User: A tryptophan sits beside an arginine in a helix of this bacterial acylphosphatase, at the site a minibinder is meant to cover.

The target sequence is MVIRRRVVISGLVQGVAFRWYTRSKARELGLLGWVRNLANGRVEATFEGEEQNVYKMIEWCRRGPSHSRVEDLKIYEESPTGEFSDFEIRHTGGTLW

The starting binder is QLENLSPEKRFSAVDYLEDAILYRAFEQGNFEEAIKESRKLLELLKKGELTEEKVEKIFGKYISKKAFKEAWKEFKKFVKKLKSQ

Backbone model:
């Protein structure tokens, strides 16, 4: 079953390559969507794909990469749209990588 | 150069610069070392001190001078794109 979840992650999560590791793991799990840094110091991501793999992705996010400390993770349920063709790191004005 | 952008766009520009540098650090085998310096970009932005010279001083030992100039050029193009929106 395909599901979509948006997560907002708080803690020591910027400046530790959280977005880069998130993209790598999401692609490994066959998930689509995006990840971005928020100006308030949090990380936000959307994961769309096979339900079991979306939950594996979220559990990975709770641990985070080696130099991070995840202090909180909020999950928001959204309807899958099929709009994504890849998993990307986002910025305002688009991504070149 | 960044002063005419909204706070959200300034933050997005610094994120873009970080990614442009880290991509090249990854290609040159210095990703883990460069990551440790990533927070300094936001610190420079907050101080109004985000300049090519200061960013190169921080990251120049992790990527070649050519790679740094390419990353900075891409960053300037991204900032120009943000200003046109």

How do they meet?

Advisor: Binder helix 1 lies against target Arg19, Trp20, Asn37 and His91, while helix 2 reaches Trp20, Tyr21 and the loop around Gly15. Every structure and binding change here is a computational prediction, unconfirmed by measurement. Each mutant is built on and compared with the running best, initially the starting binder.

User: How would you rate aspartate 15 to serine with tyrosine 23 to lysine for affinity?

Advisor: Positive, by prediction, making this the running best. Ser15 keeps the hydrogen bond to target Asn37 but no longer touches His91, and Lys23 gives up the tyrosine's contact with target Trp20. Binder Phe31 gains target Tyr21. The contacts don't clearly explain the gain.

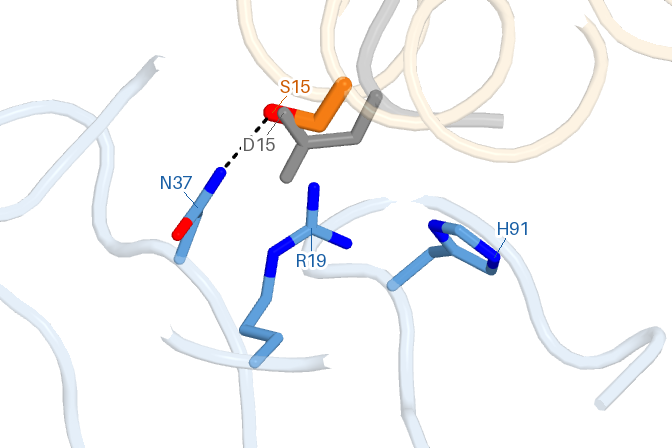
Aspartate 15 to serine near target Arg19, Asn37 and His91, with the old side chain gray, the new orange and target residues blue. In every panel, a dashed line is a polar contact in that particular model; the text goes by what most predictions agree on, which may be fewer bonds.

User: Does phenylalanine 11 to aspartate with phenylalanine 31 to valine disrupt association?

Advisor: Yes, severely, in the prediction. Phe11 rests against target Gln14, Asn37, Leu38 and Ala39, and Phe31 against target Trp20 and Tyr21. The mutant cannot be placed reliably, perhaps because both helices lose an aromatic contact.

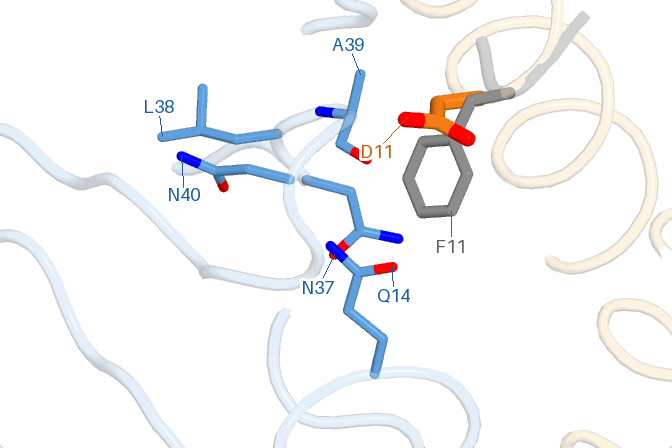
Phenylalanine 11 to aspartate, overlaid on the earlier pose, near target Gln14 and Asn37 to Asn40.

User: Would glutamate 8 to leucine with phenylalanine 31 to leucine make a weaker binder?

Advisor: Yes, a weaker one is predicted, with an uncertain position. Glu8 only grazes target Ala39, so I suspect the loss of Phe31's ring against the target's aromatics.

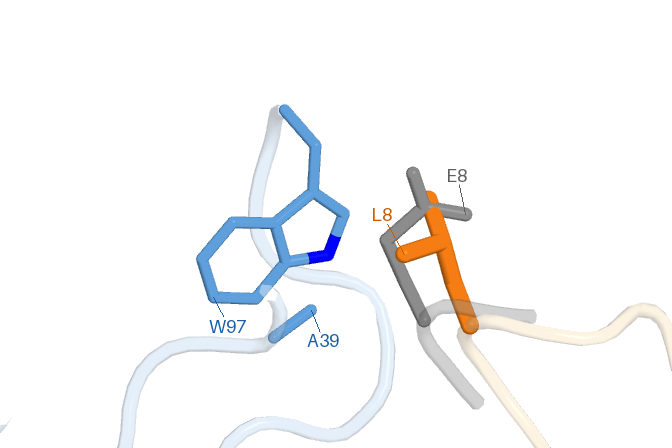
Glutamate 8 to leucine near target Ala39 and Trp97.

User: Could phenylalanine 11 to leucine with leucine 22 to phenylalanine tighten the hold?

Advisor: No, the modelled hold is looser. Leu11 keeps target Gln14 and Ala39 but loses Asn37 and Leu38. Phe22 reaches target Trp20, while helix 2 gains hydrogen bonds to Gly15 and loses its contact with Val16. These trades leave the cause unclear.

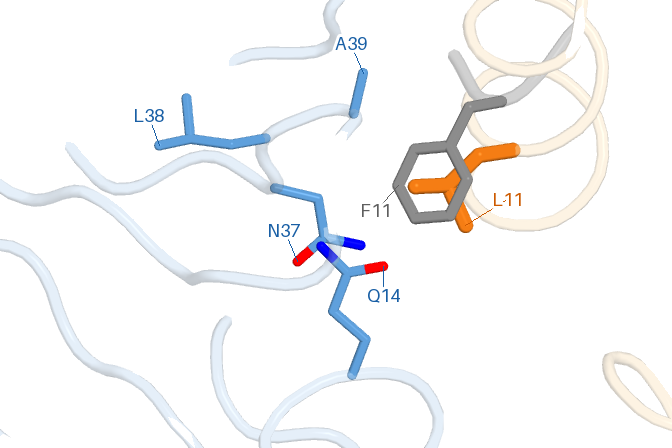
Phenylalanine 11 to leucine near target Gln14, Asn37, Leu38 and Ala39.

User: After tyrosine 16 to phenylalanine and lysine 23 to glycine, does binding go down?

Advisor: Yes, predicted binding falls. Phe16 touches target His91 and Trp97 just as tyrosine does, and Gly23 brushes Trp20 where lysine has no lasting contact. Glycine's flexibility may destabilize helix 1.

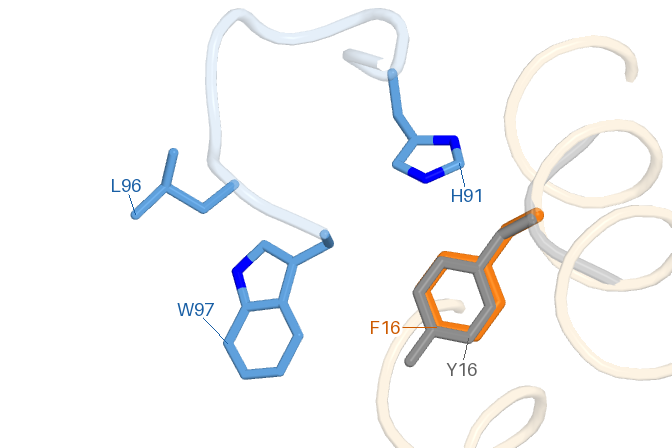
Tyrosine 16 to phenylalanine near target His91, Leu96 and Trp97.

User: How does aspartate 19 to valine with leucine 82 to lysine rate?

Advisor: Strongly negative, most likely, with no dependable modelled arrangement. Binder Asp19 forms a salt bridge with target Arg19 and touches His91, whereas Leu82 only skims target Gly93 and Gly94. Valine cannot pair with arginine, a plausible cause.

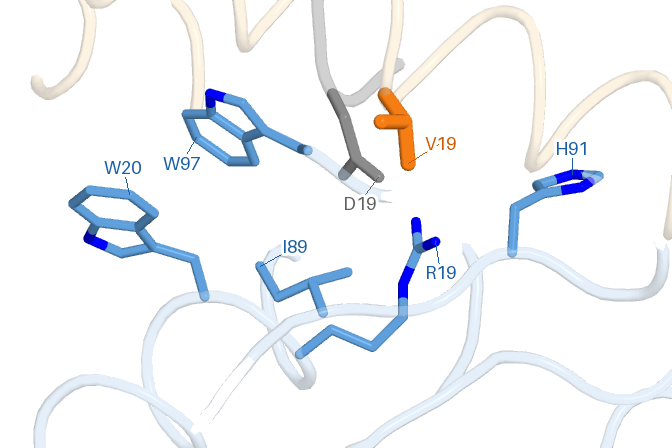
Aspartate 19 to valine near target Arg19, Trp20, Ile89, His91 and Trp97.

User: Is association disrupted by glutamate 32 to proline with glutamine 85 to histidine?

Advisor: Yes, it is predicted to suffer, and the placement becomes doubtful. Glu32 hydrogen-bonds to target Tyr21, while terminal Gln85 hardly reaches target Gly93. Proline cannot make that bond and may distort helix 2.

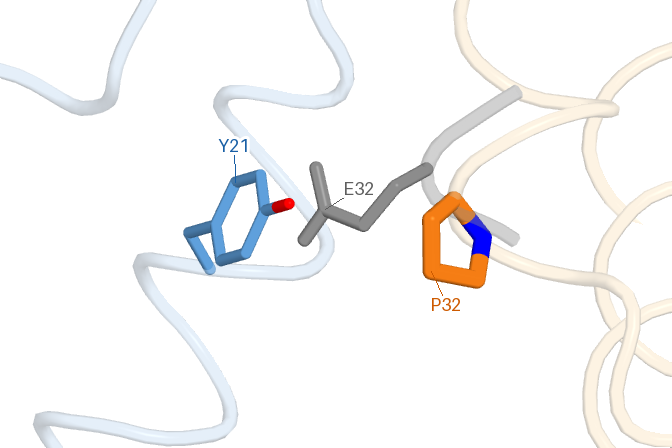
Glutamate 32 to proline near target Tyr21.

User: I wonder whether serine 38 to methionine with leucine 42 to tyrosine weakens the binder.

Advisor: It is predicted to be stronger, in fact, and becomes the running best. Met38 stays against target Gly15. Unlike leucine, Tyr42 also lies against that glycine and hydrogen-bonds to target Asn37. Binder Arg39 gains a bond to the backbone of target Gln14. Glycine leaves room for a ring to approach the loop, which may help.

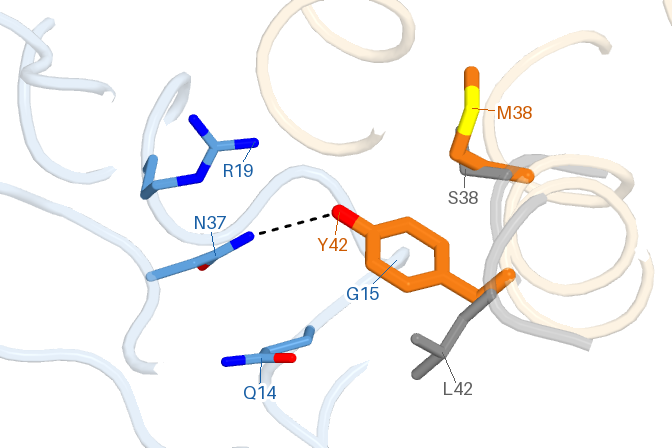
Leucine 42 to tyrosine and serine 38 to methionine near target Gln14, Gly15, Arg19 and Asn37.

User: Might phenylalanine 11 to glutamine with phenylalanine 26 to lysine give a tighter hold?

Advisor: Yes, a much tighter predicted hold, and this is now the running best. Gln11 drops target Asn37 and Leu38, keeps Ala39 and hydrogen-bonds to Gln14. Lys26 grazes target Trp20, replacing a ring without lasting target contact, and binder Asp19 now rests against Trp20. Both the new bond and shedding an idle hydrophobic group could contribute.

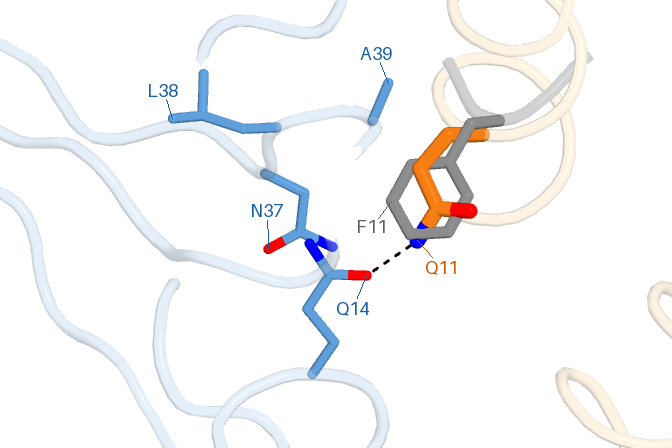
Phenylalanine 11 to glutamine near target Gln14, Asn37, Leu38 and Ala39.

User: Does binding drop with glutamate 32 to tyrosine and methionine 38 to glycine?

Advisor: No, predicted binding stays about level, and the running best stands. Binder positions 31 and 32 lose target Tyr21, and Gly38 scarcely meets target Gly15. New contacts, from Ser12 to target Thr92 and between the backbones of Arg39 and target Gly15, may compensate.

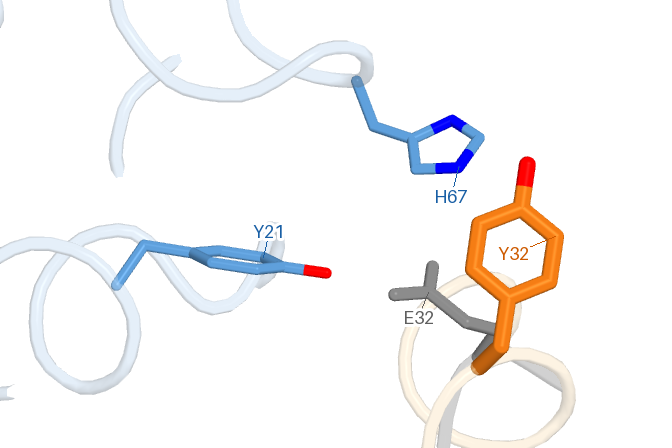
Glutamate 32 to tyrosine near target Tyr21 and His67.

User: What is the rating for serine 15 to threonine with lysine 36 to glutamate?

Advisor: Strongly negative, by prediction. Thr15 keeps the bond to target Asn37 but loses a backbone hydrogen bond to Arg19, and binder Phe78 leaves target His91. Position 36 still touches target His67. Threonine's branch may crowd the interface, or the charge reversal may be responsible.

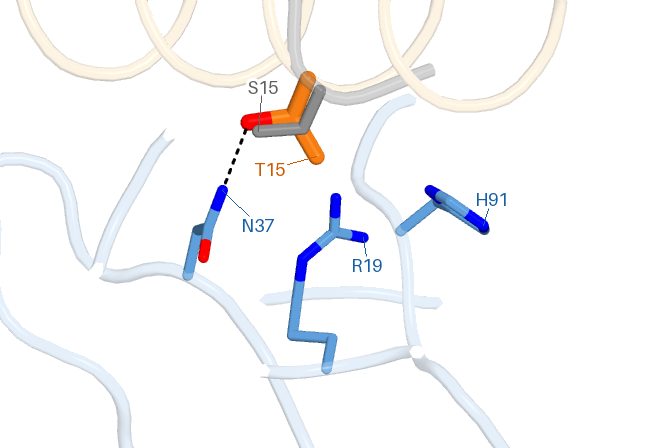
Serine 15 to threonine near target Arg19, Asn37 and His91.

User: Does glutamate 8 to threonine with lysine 26 to proline disrupt association?

Advisor: Yes, modelled association is much poorer. Thr8 trades a faint contact with target Ala39 for Thr92, and Pro26 loses the light touch on Trp20. Little contact is lost, so proline may be distorting helix 1.

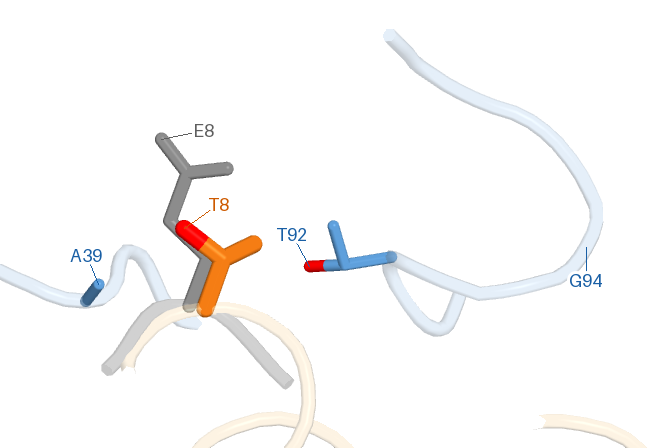
Glutamate 8 to threonine near target Ala39, Thr92 and Gly94.

User: Is the binder weaker with glutamate 18 to serine and tyrosine 42 to asparagine?

Advisor: Yes, it is expected to be far weaker. Ser18 loses the salt bridge to target Arg19, and Asn42 loses tyrosine's contacts with target Gln14, Gly15 and Asn37. Both replacements seem too short, though their effects cannot be separated.

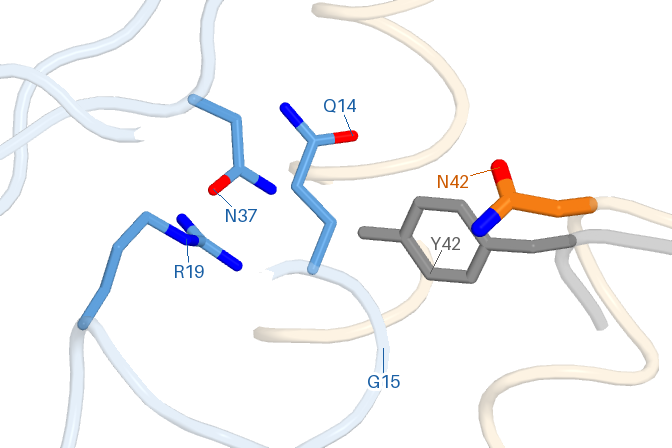
Tyrosine 42 to asparagine near target Gln14, Gly15, Arg19 and Asn37.

User: Could glutamate 18 to valine with aspartate 19 to alanine tighten the hold?

Advisor: No, the computed hold is far looser, with no trustworthy placement. Both acids pair with target Arg19, and Asp19 also hydrogen-bonds to target Trp20 and His91. Nonpolar replacements presumably leave those groups without partners.

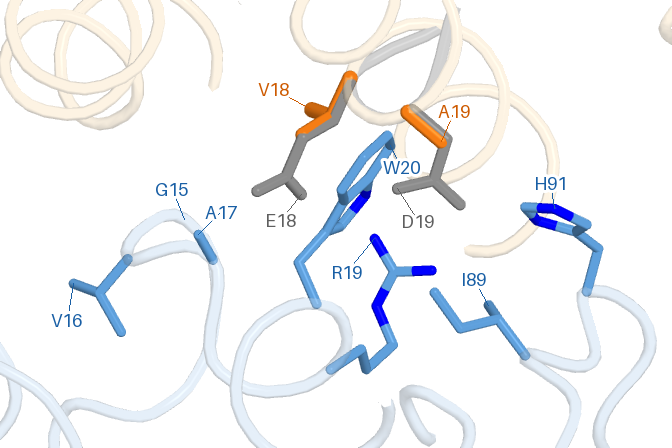
Aspartate 19 to alanine and glutamate 18 to valine, overlaid on the earlier pose, near target Arg19, Trp20 and His91.

User: Does binding fall after phenylalanine 31 to methionine and phenylalanine 78 to leucine?

Advisor: Yes, in the prediction. Met31 keeps target Trp20 but loses Tyr21. Leu78 shifts from target His91 to Trp97, and binder Tyr16 also leaves His91. Flat rings may suit these aromatic partners better.

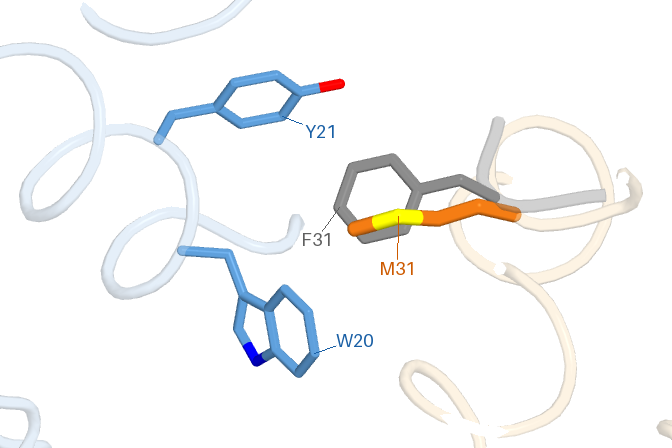
Phenylalanine 31 to methionine near target Trp20 and Tyr21.

User: How would you rate aspartate 19 to methionine with arginine 39 to phenylalanine?

Advisor: Very negative, as modelled. Met19 touches target Arg19, Trp20 and Ile89 but loses the salt bridge and hydrogen bonds. Phe39 only brushes target Gly15, giving up arginine's contacts with Leu12 and the Gln14 backbone. Contacts gained at target Ala17 and Trp20 apparently cannot compensate.

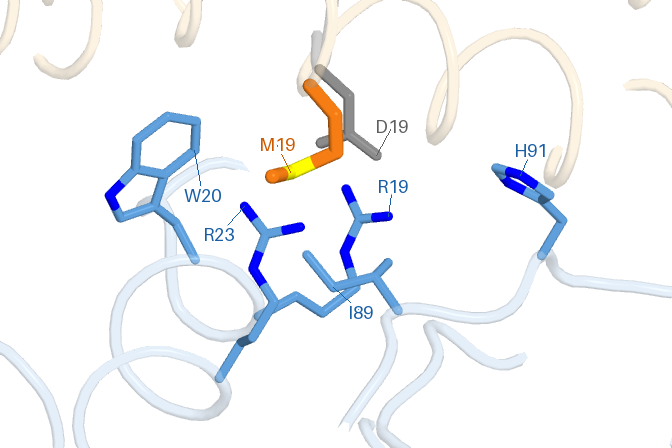
Aspartate 19 to methionine near target Arg19, Trp20, Arg23, Ile89 and His91.

User: Does aspartate 19 to asparagine with methionine 38 to proline disrupt association?

Advisor: Yes, severe disruption is predicted, and the binder's position is unresolved. Asparagine has aspartate's shape without its charge for target Arg19. However, proline could also bend helix 2 where Met38 meets target Gly15.

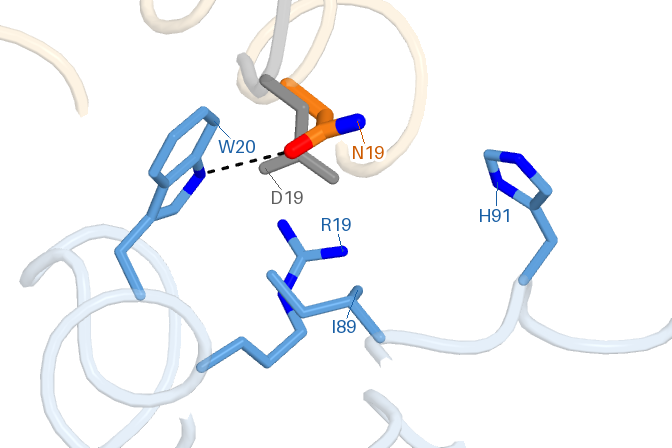
Aspartate 19 to asparagine near target Arg19, Trp20, Ile89 and His91.

User: Would aspartate 19 to tyrosine with lysine 26 to glutamine weaken the binder?

Advisor: Yes, greatly, by prediction. Tyr19 lies against target Trp20, Ile89 and His91 without aspartate's salt bridge or hydrogen bonds, and helix 2 loses target Val16 and His67. Gln26 grazes Trp20 just as lysine does, which points toward position 19.

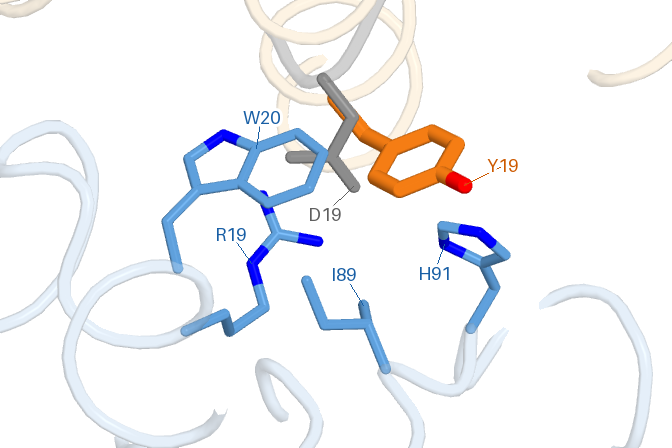
Aspartate 19 to tyrosine near target Arg19, Trp20, Ile89 and His91.

User: Which design is best overall, and what does this target want?

Advisor: The best carries Gln11, Ser15, Lys23, Lys26, Met38 and Tyr42. It has a confidently modelled interface and is predicted to bind far better than the start.

Its sequence is QLENLSPEKRQSAVSYLEDAILKRAKEQGNFEEAIKEMRKLYELLKKGELTEEKVEKIFGKYISKKAFKEAWKEFKKFVKKLKSQ

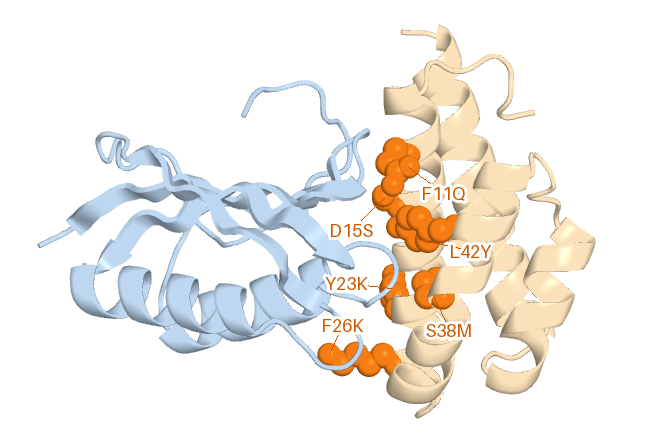
The final complex, with the target pale blue, the binder pale orange and side chains that differ from the start as orange spheres.

Substitutions come in pairs, so individual roles are inferred. The predictions favor acids at binder positions 18 and 19 facing target Arg19, with Asp19 also bonding to Trp20 and His91. They favor small, polar Ser15 and ringed Tyr42 at target Asn37, Gln11 and Arg39 hydrogen-bonding to target Gln14, Phe31 against target Trp20 and Tyr21, and probably Tyr16 and Phe78 against target His91. Positions 32 and 38 appear more tolerant. The predictions disfavor prolines in these helices, giving up the ring at position 31, and above all replacing Asp19 with an uncharged side chain, even a bulky one that still touches the target.